Binder design against an Escherichia coli GGDEF domain-containing protein

Target sequence: MTEIFFFEKINELLSTGDTYSSGVFIIDIDHFKSVNDTWGHPAGDRVILAVVDILKQGIRKTDILSRLGGEEFGIIINNMDPSKIKILAERLRRHVETQTNNTTLYNIPGGVTISIGVTLIRDKSLNASDIYNATDNALYKAKSSGRNKVVFSEMA

Starting minibinder: MTLEERFGRRARRLRTAMRALRHRIEQAEQAGDAAELRRAKRELRAVERQWRGFWALYDRTFHQ

Predicted structure:
Amino acid sequence: MTEIFFFEKINELLSTGDTYSSGVFIIDIDHFKSVNDTWGHPAGDRVILAVVDILKQGIRKTDILSRLGGEEFGIIINNMDPSKIKILAERLRRHVETQTNNTTLYNIPGGVTISIGVTLIRDKSLNASDIYNATDNALYKAKSSGRNKVVFSEMA
Amino acid sequence: MTLEERFGRRARRLRTAMRALRHRIEQAEQAGDAAELRRAKRELRAVERQWRGFWALYDRTFHQ
Repeated sequence: MTEIFFFEKINELLSTGDTYSSGVFIIDIDHFKSVNDTWGHPAGDRVILAVVDILKQGIRKTDILSRLGGEEFGIIINNMDPSKIKILAERLRRHVETQTNNTTLYNIPGGVTISIGVTLIRDKSLNASDIYNATDNALYKAKSSGRNKVVFSEMA
Repeated sequence: MTLEERFGRRARRLRTAMRALRHRIEQAEQAGDAAELRRAKRELRAVERQWRGFWALYDRTFHQ
């Protein structure tokens, strides 16, 4: 169901008449299974809530945050310069790392990090399923190359 | 189960399959296993075609 919602929002983004750049993010919480295995599912739930809170605070009211799976999120940024989208993605990553490591803000021993795949959209003739897949592949590369990083898709 | 719920589960299964194939490709590259690398890449392209076809079907079913 959450995959369906996210796909629909990408489609809506592509079907607008505007000429502004946009971004699609897919985000995964690094080592989330280890949090649950070490500290139990209530700790995993606290991690989820903390990450949602940080991501929501880091994006505009007009931006879309969606949960795609247990520890996986999607973000759609409409009408933002590519350079600002790149800054935003890195800022979200940094905020999760720093704020979850602050025990006065969140009760998460040792904190957590996230990995982010990003597709920048300058060409609205692309299709949503390809953007979704390219973003998911960028996320995989972020995770396989060390985690706690942002990777941009090579979508042509 | 509703029709929309069936589509959602299919989407998740296809994403899971593509992720598993990306992992197989990485493992084959690290092992230098050219035959497995070719097989895994071929399978990934097939699942990617199913992904595109799935979303095309979804659009025809729920949008005009």

All structures and binding changes here are computed predictions, not laboratory measurements.

Q: What does mutating the binder's Arg15 to Glu and His63 to Phe do to binding?

A: Predicted binding weakens sharply, with no reliable pose. In the starting design, Arg15 on the first helix forms salt bridges with target Glu3, Glu72 and Asp136, while loop residue His63 hydrogen-bonds to target Glu8. Glutamate probably repels those acids, though either mutation could contribute.

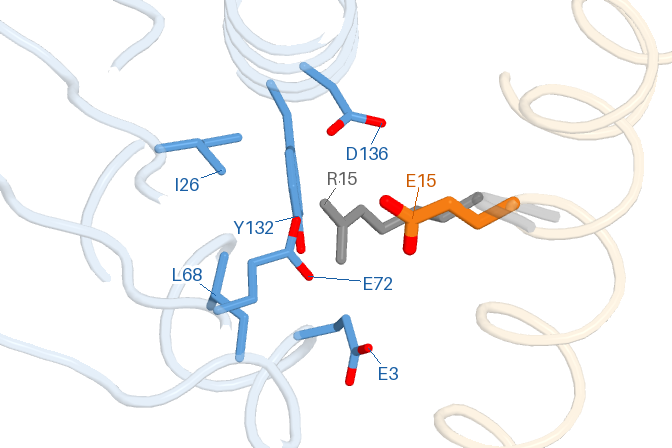
Arg15 to Glu, overlaid on the earlier pose near target Glu3, Glu72 and Asp136, with the old side chain gray, the new orange and target residues blue. Dashes in these pictures mark polar contacts in a single prediction; the text counts only contacts that most of the models share.

Q: Is Glu26 to Asp with Trp55 to Phe worth making?

A: Not for binding; little change is expected. Asp26 keeps the hydrogen bond to target Tyr140. On the second helix, Phe55 loses target Tyr132 but still rests against Ile4, Phe7 and Ser129, so a smaller ring seems adequate.

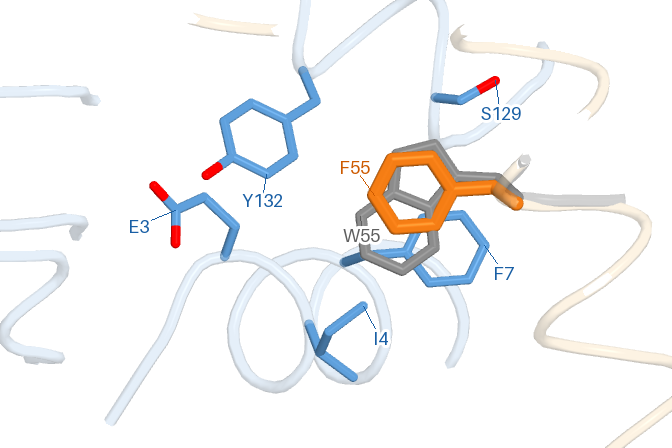
Trp55 to Phe, with target Ile4, Phe7, Ser129 and Tyr132.

Q: Were the binder to carry Arg15 to Val, how would it fare?

A: Far worse than the current lead, the model predicts, with no credible pose. This lone mutation shows that Arg15 matters, presumably because valine has neither the reach nor the charge to engage the target's acids.

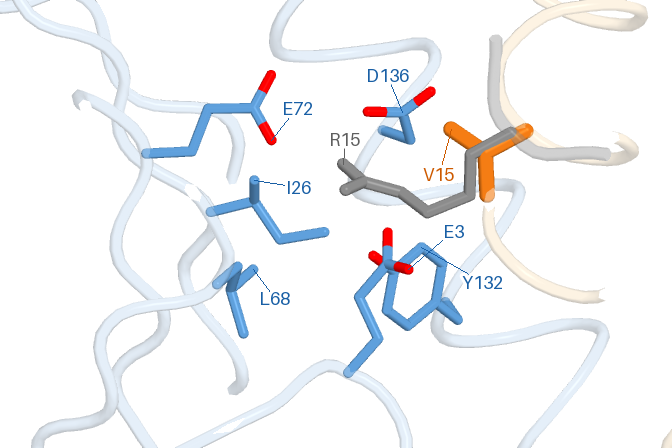
Arg15 to Val, with target Glu3, Glu72 and Asp136.

Q: What do Gly8 to Leu and Arg15 to Asn do?

A: They greatly weaken predicted binding and leave the pose uncertain. The binder's Gly8 only grazes target Met1, Glu3 and Ile4. Leucine might crowd them, but losing Arg15's salt bridges could suffice, since asparagine is short and neutral.

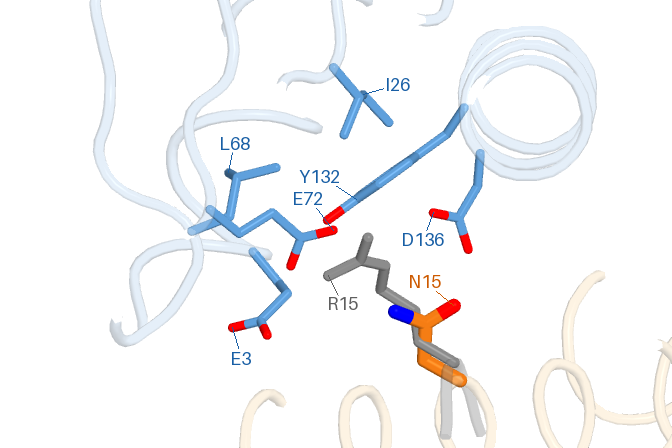
Arg15 to Asn, overlaid on the earlier pose near target Glu72 and Asp136.

Q: How about Arg19 to Lys with Arg22 to His?

A: Probably not worthwhile; binding is predicted to fall. Both first-helix arginines pair with target Asp136, and neither replacement does. Lys19 keeps target Glu72, while His22 keeps Asn137 and Tyr140 but loses Asn133. Arginine's broad charged tip may bridge neighboring residues better.

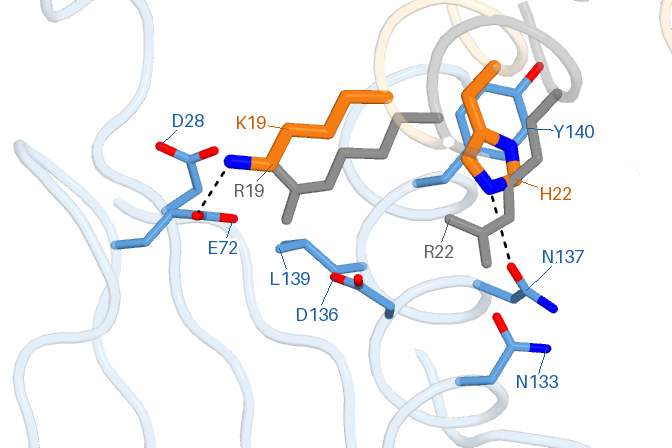
Arg22 to His and Arg19 to Lys, with target Glu72, Asn133, Asp136 and Asn137.

Q: How would a variant with Arg19 to Lys and Arg52 to Leu compare?

A: It is predicted to bind worse than the current lead. Lys19 trades salt bridges with target Glu72 and Asp136 for ones with Asp28 and Glu71. On the second helix, Leu52 touches target Asn133 but cannot keep arginine's pairing with Asp130. Either change could be responsible.

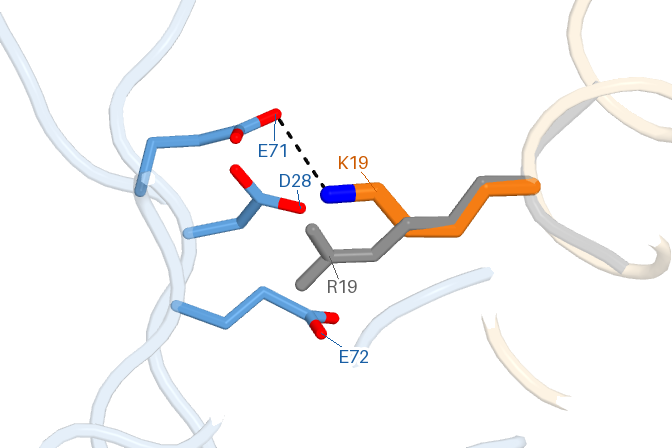
Arg19 to Lys, with the old binder overlaid on the new pose near target Asp28, Glu71 and Glu72.

Q: What is the effect of Ala11 to Arg and Arg19 to Glu?

A: Computed binding drops steeply, and no dependable pose emerges. The binder's Ala11 has only slight contact with target Glu3. The likelier cause is Glu19, which would bring negative charge to target Glu72 and Asp136.

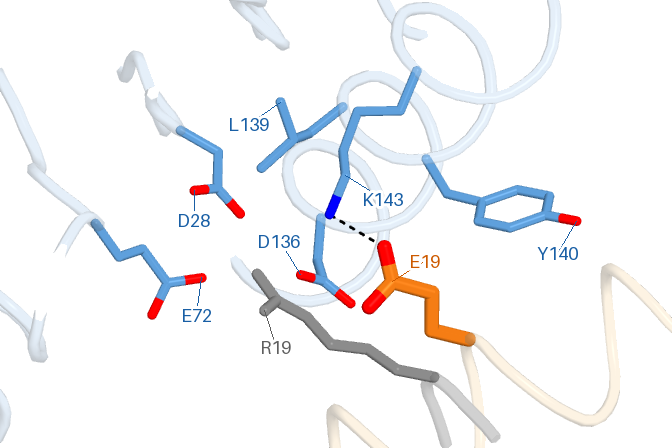
Arg19 to Glu, with target Glu72 and Asp136.

Q: Would Thr16 to Asp with Met18 to Leu be worth it?

A: Probably, yes. A gain in binding is predicted, and this variant becomes the current lead. Position 16 makes no lasting target contact before or after, and Leu18 touches target Asn133 less than methionine does. Nearby, the binder's Arg15 and Arg22 now pack against target Asp136, so the benefit may be indirect.

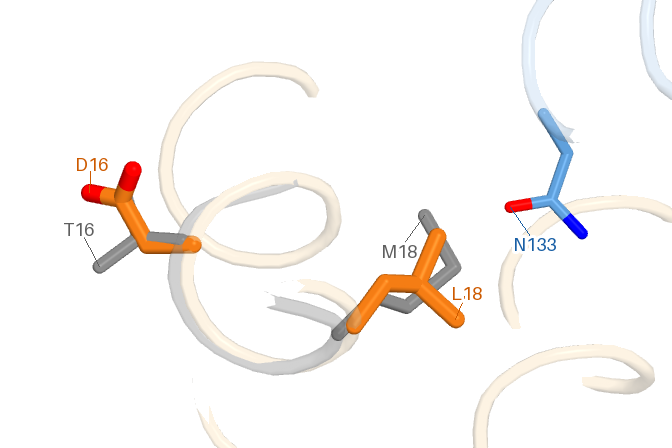
Met18 to Leu and Thr16 to Asp, with target Asn133.

Q: Were the current lead to carry Phe7 to Trp and Trp51 to Gln, how would it fare?

A: Its predicted binding would be much worse. Trp7 sits more firmly against target Ile4. However, the second helix's Trp51 hydrogen-bonds to the backbone of target Ser129 and covers Ser129, Tyr132 and Asn133, whereas Gln51 merely brushes the last two. Losing that broad ring plausibly dominates.

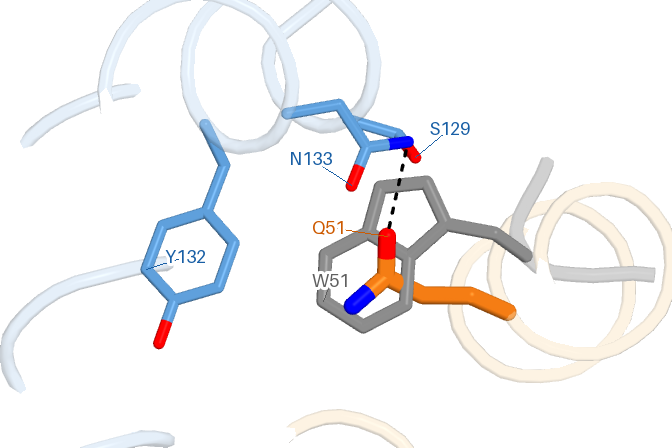
Trp51 to Gln, with target Ser129, Tyr132 and Asn133.

Q: What do Arg15 to Met and Tyr58 to Arg do?

A: Modelled binding collapses, leaving no trustworthy pose. Methionine is long but uncharged, so it cannot pair with target Glu72 and Asp136. The variant also removes the second helix's Tyr58, which lies against target Ile4 and Phe7 and hydrogen-bonds to Glu8.

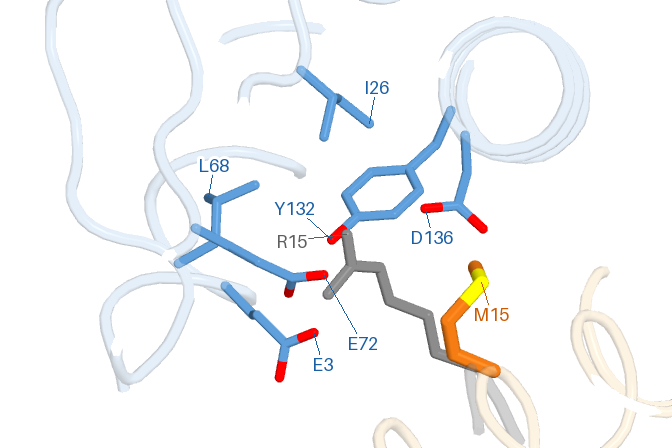
Arg15 to Met, with target Glu72, Tyr132 and Asp136.

Q: Is Arg52 to Tyr with Tyr58 to Asn worth trying?

A: Probably not; a large fall in binding is predicted, without a convincing pose. Tyr52 cannot form the salt bridge to target Asp130, and Asn58 lacks a ring to cover target Ile4 and Phe7. Their separate costs are unknown.

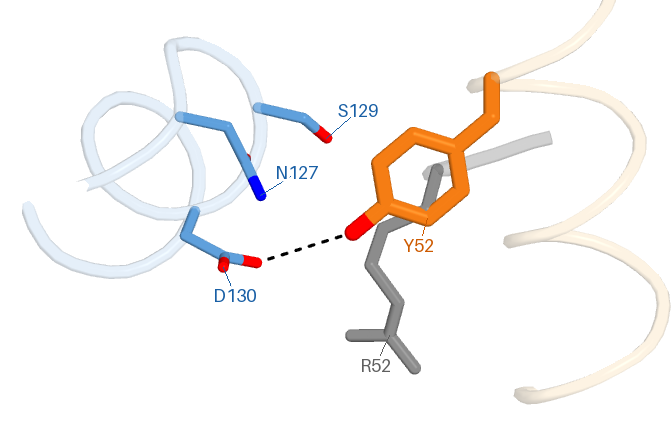
Arg52 to Tyr, with target Ser129 and Asp130.

Q: How would the binder fare with Gly8 to Tyr and Arg12 to Phe?

A: Far worse than the current lead in the prediction, which finds no secure pose. On the first helix, Arg12 pairs with target Glu3 and Glu72 and hydrogen-bonds to the Leu68 backbone. Phenylalanine can do neither, and Tyr8 may crowd the target's N-terminus.

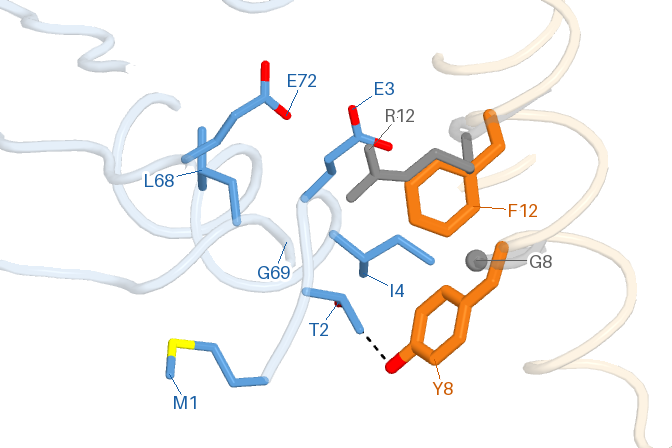
Arg12 to Phe and Gly8 to Tyr, with target Met1, Glu3, Leu68 and Glu72.

Q: What do Glu4 to Leu and Glu26 to Gln do?

A: They strengthen predicted binding, and both are carried forward. The binder's Glu4 has no steady contact, while Leu4 meets target Met1. Gln26 keeps its hydrogen bond and packing with target Tyr140 but loses the bond to Ser144. Removing negative charges may suit this acidic surface, though neither mutation is isolated.

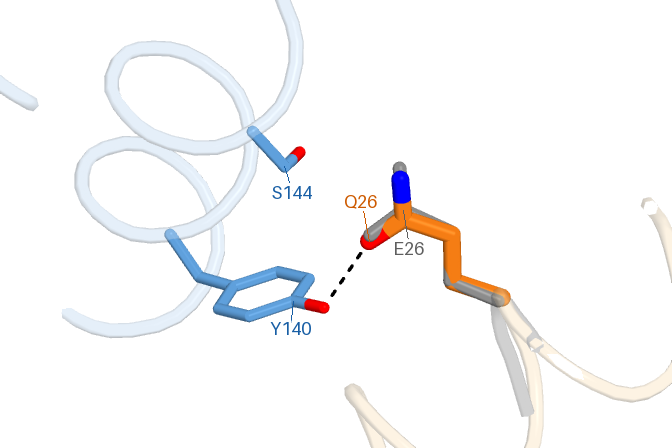
Glu26 to Gln, with target Tyr140 and Ser144.

Q: Is Arg12 to Lys worth making?

A: Not for binding, which is expected to hold steady, so Arg12 stays. Lysine keeps the positive charge but loses the salt bridge and most contact with target Glu3, suggesting that this pairing is dispensable.

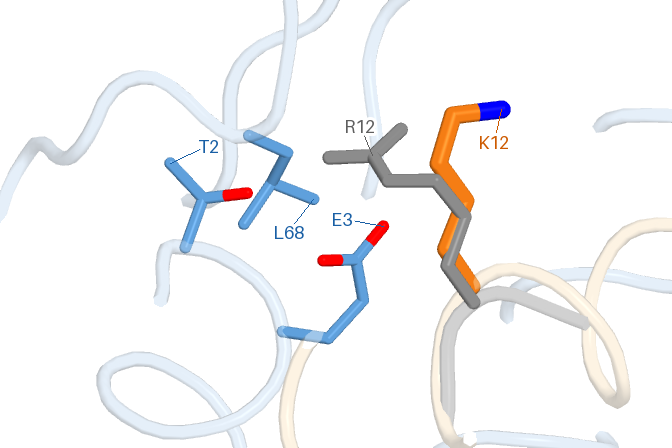
Arg12 to Lys, with target Glu3 and Leu68.

Q: Were the binder to carry Leu4 to Tyr and Trp55 to Tyr, how would it compare?

A: Worse than the current lead, by prediction. Tyr4 keeps target Met1 and adds Ile4, while Tyr55 retains target Ile4, Phe7 and Ser129. These contacts do not explain the decline.

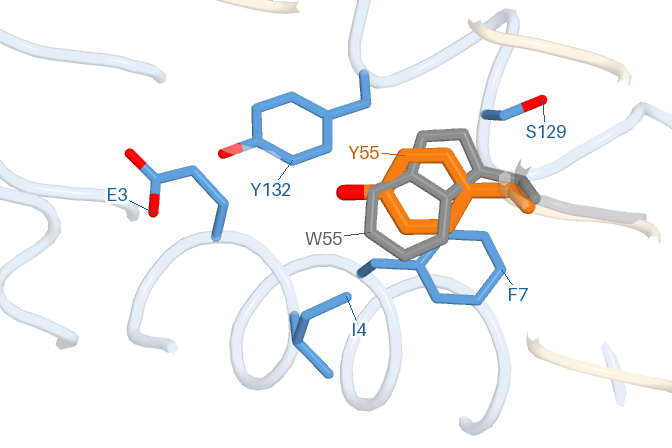
Trp55 to Tyr, with target Ile4, Phe7 and Ser129.

Q: What do Arg19 to Trp and Arg22 to Lys do?

A: They weaken predicted binding greatly. Trp19 hydrogen-bonds to target Asp136 and spreads over Leu139, Tyr140 and Lys143, but forms no salt bridges. Lys22 still touches target Asn137 and Tyr140, without arginine's bonds to Asn133, Asp136 and Asn137. Added packing apparently cannot replace this polar network.

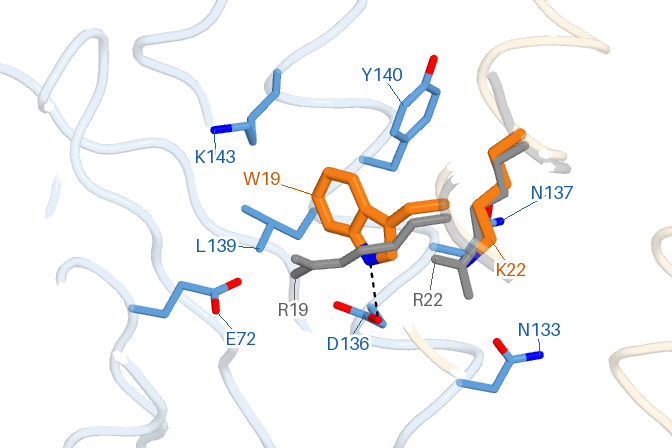
Arg22 to Lys and Arg19 to Trp, with target Glu72, Asp136, Asn137 and Tyr140.

Q: Would Asp59 to Leu be worth it?

A: Probably, yes. Binding is predicted to improve, making this the current lead. Both side chains reach from the second helix to target Phe7, but nonpolar leucine likely suits that ring better than charged aspartate. The gain comes even though the binder's Leu4 loses contact with target Met1.

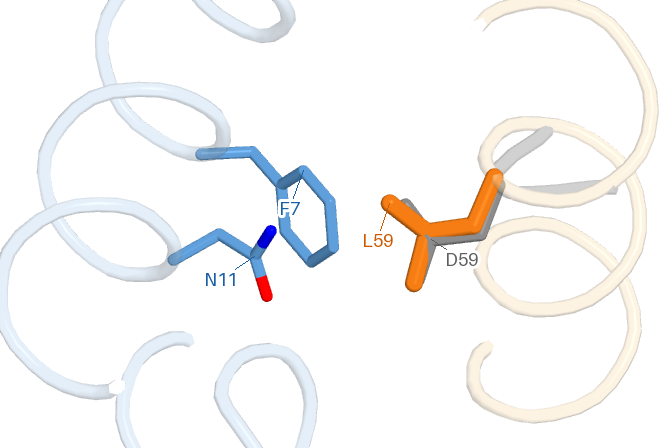
Asp59 to Leu, with target Phe7 and Asn11.

Q: How would the binder fare with Arg15 to Asn and Arg22 to Gln?

A: Far below the current lead in predicted binding, with the pose unresolved. Neutral amides can hydrogen-bond, but cannot replace the salt bridges from Arg15 to target Glu72 and from both arginines to Asp136.

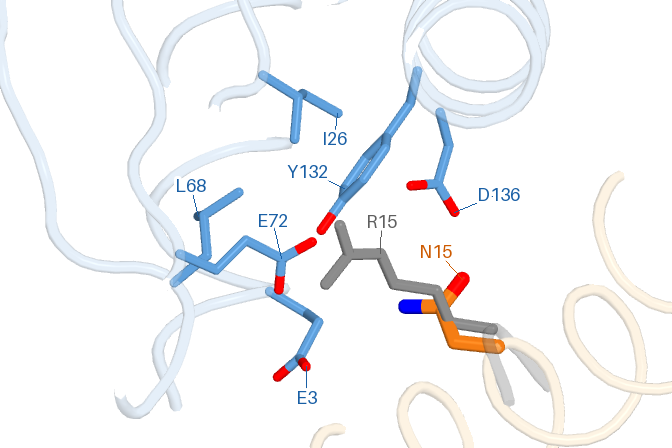
Arg15 to Asn, overlaid on the earlier pose near target Glu72, Tyr132 and Asp136.

The best design carries Glu4 to Leu, Thr16 to Asp, Met18 to Leu, Glu26 to Gln and Asp59 to Leu. It has a confidently modelled interface and is predicted to bind far better than the start.

Final sequence: MTLLERFGRRARRLRDALRALRHRIQQAEQAGDAAELRRAKRELRAVERQWRGFWALYLRTFHQ

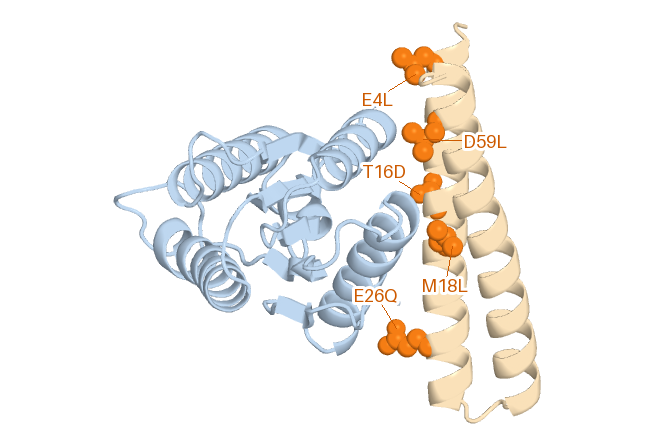
The final complex, with the target pale blue, the binder pale orange and side chains that differ from the start as orange spheres.

The predictions favor arginines at binder positions 15, 19 and 22, facing the target's acidic Glu72 and Asp136. The evidence is firmest for Arg15, since the others change only in pairs. Position 12 accepts arginine or lysine, and a hydrogen-bonding residue at 26 suits target Tyr140.

On the second helix, they favor Trp51 against target Ser129, Tyr132 and Asn133, and Arg52 beside Asp130. Target Ile4 and Phe7 are best covered by tryptophan or phenylalanine at 55, tyrosine at 58 and leucine at 59. They argue against acidic or uncharged replacements for the central arginines, against swapping Trp51 or Tyr58 for polar side chains without rings and, more tentatively, against bulk at binder position 8.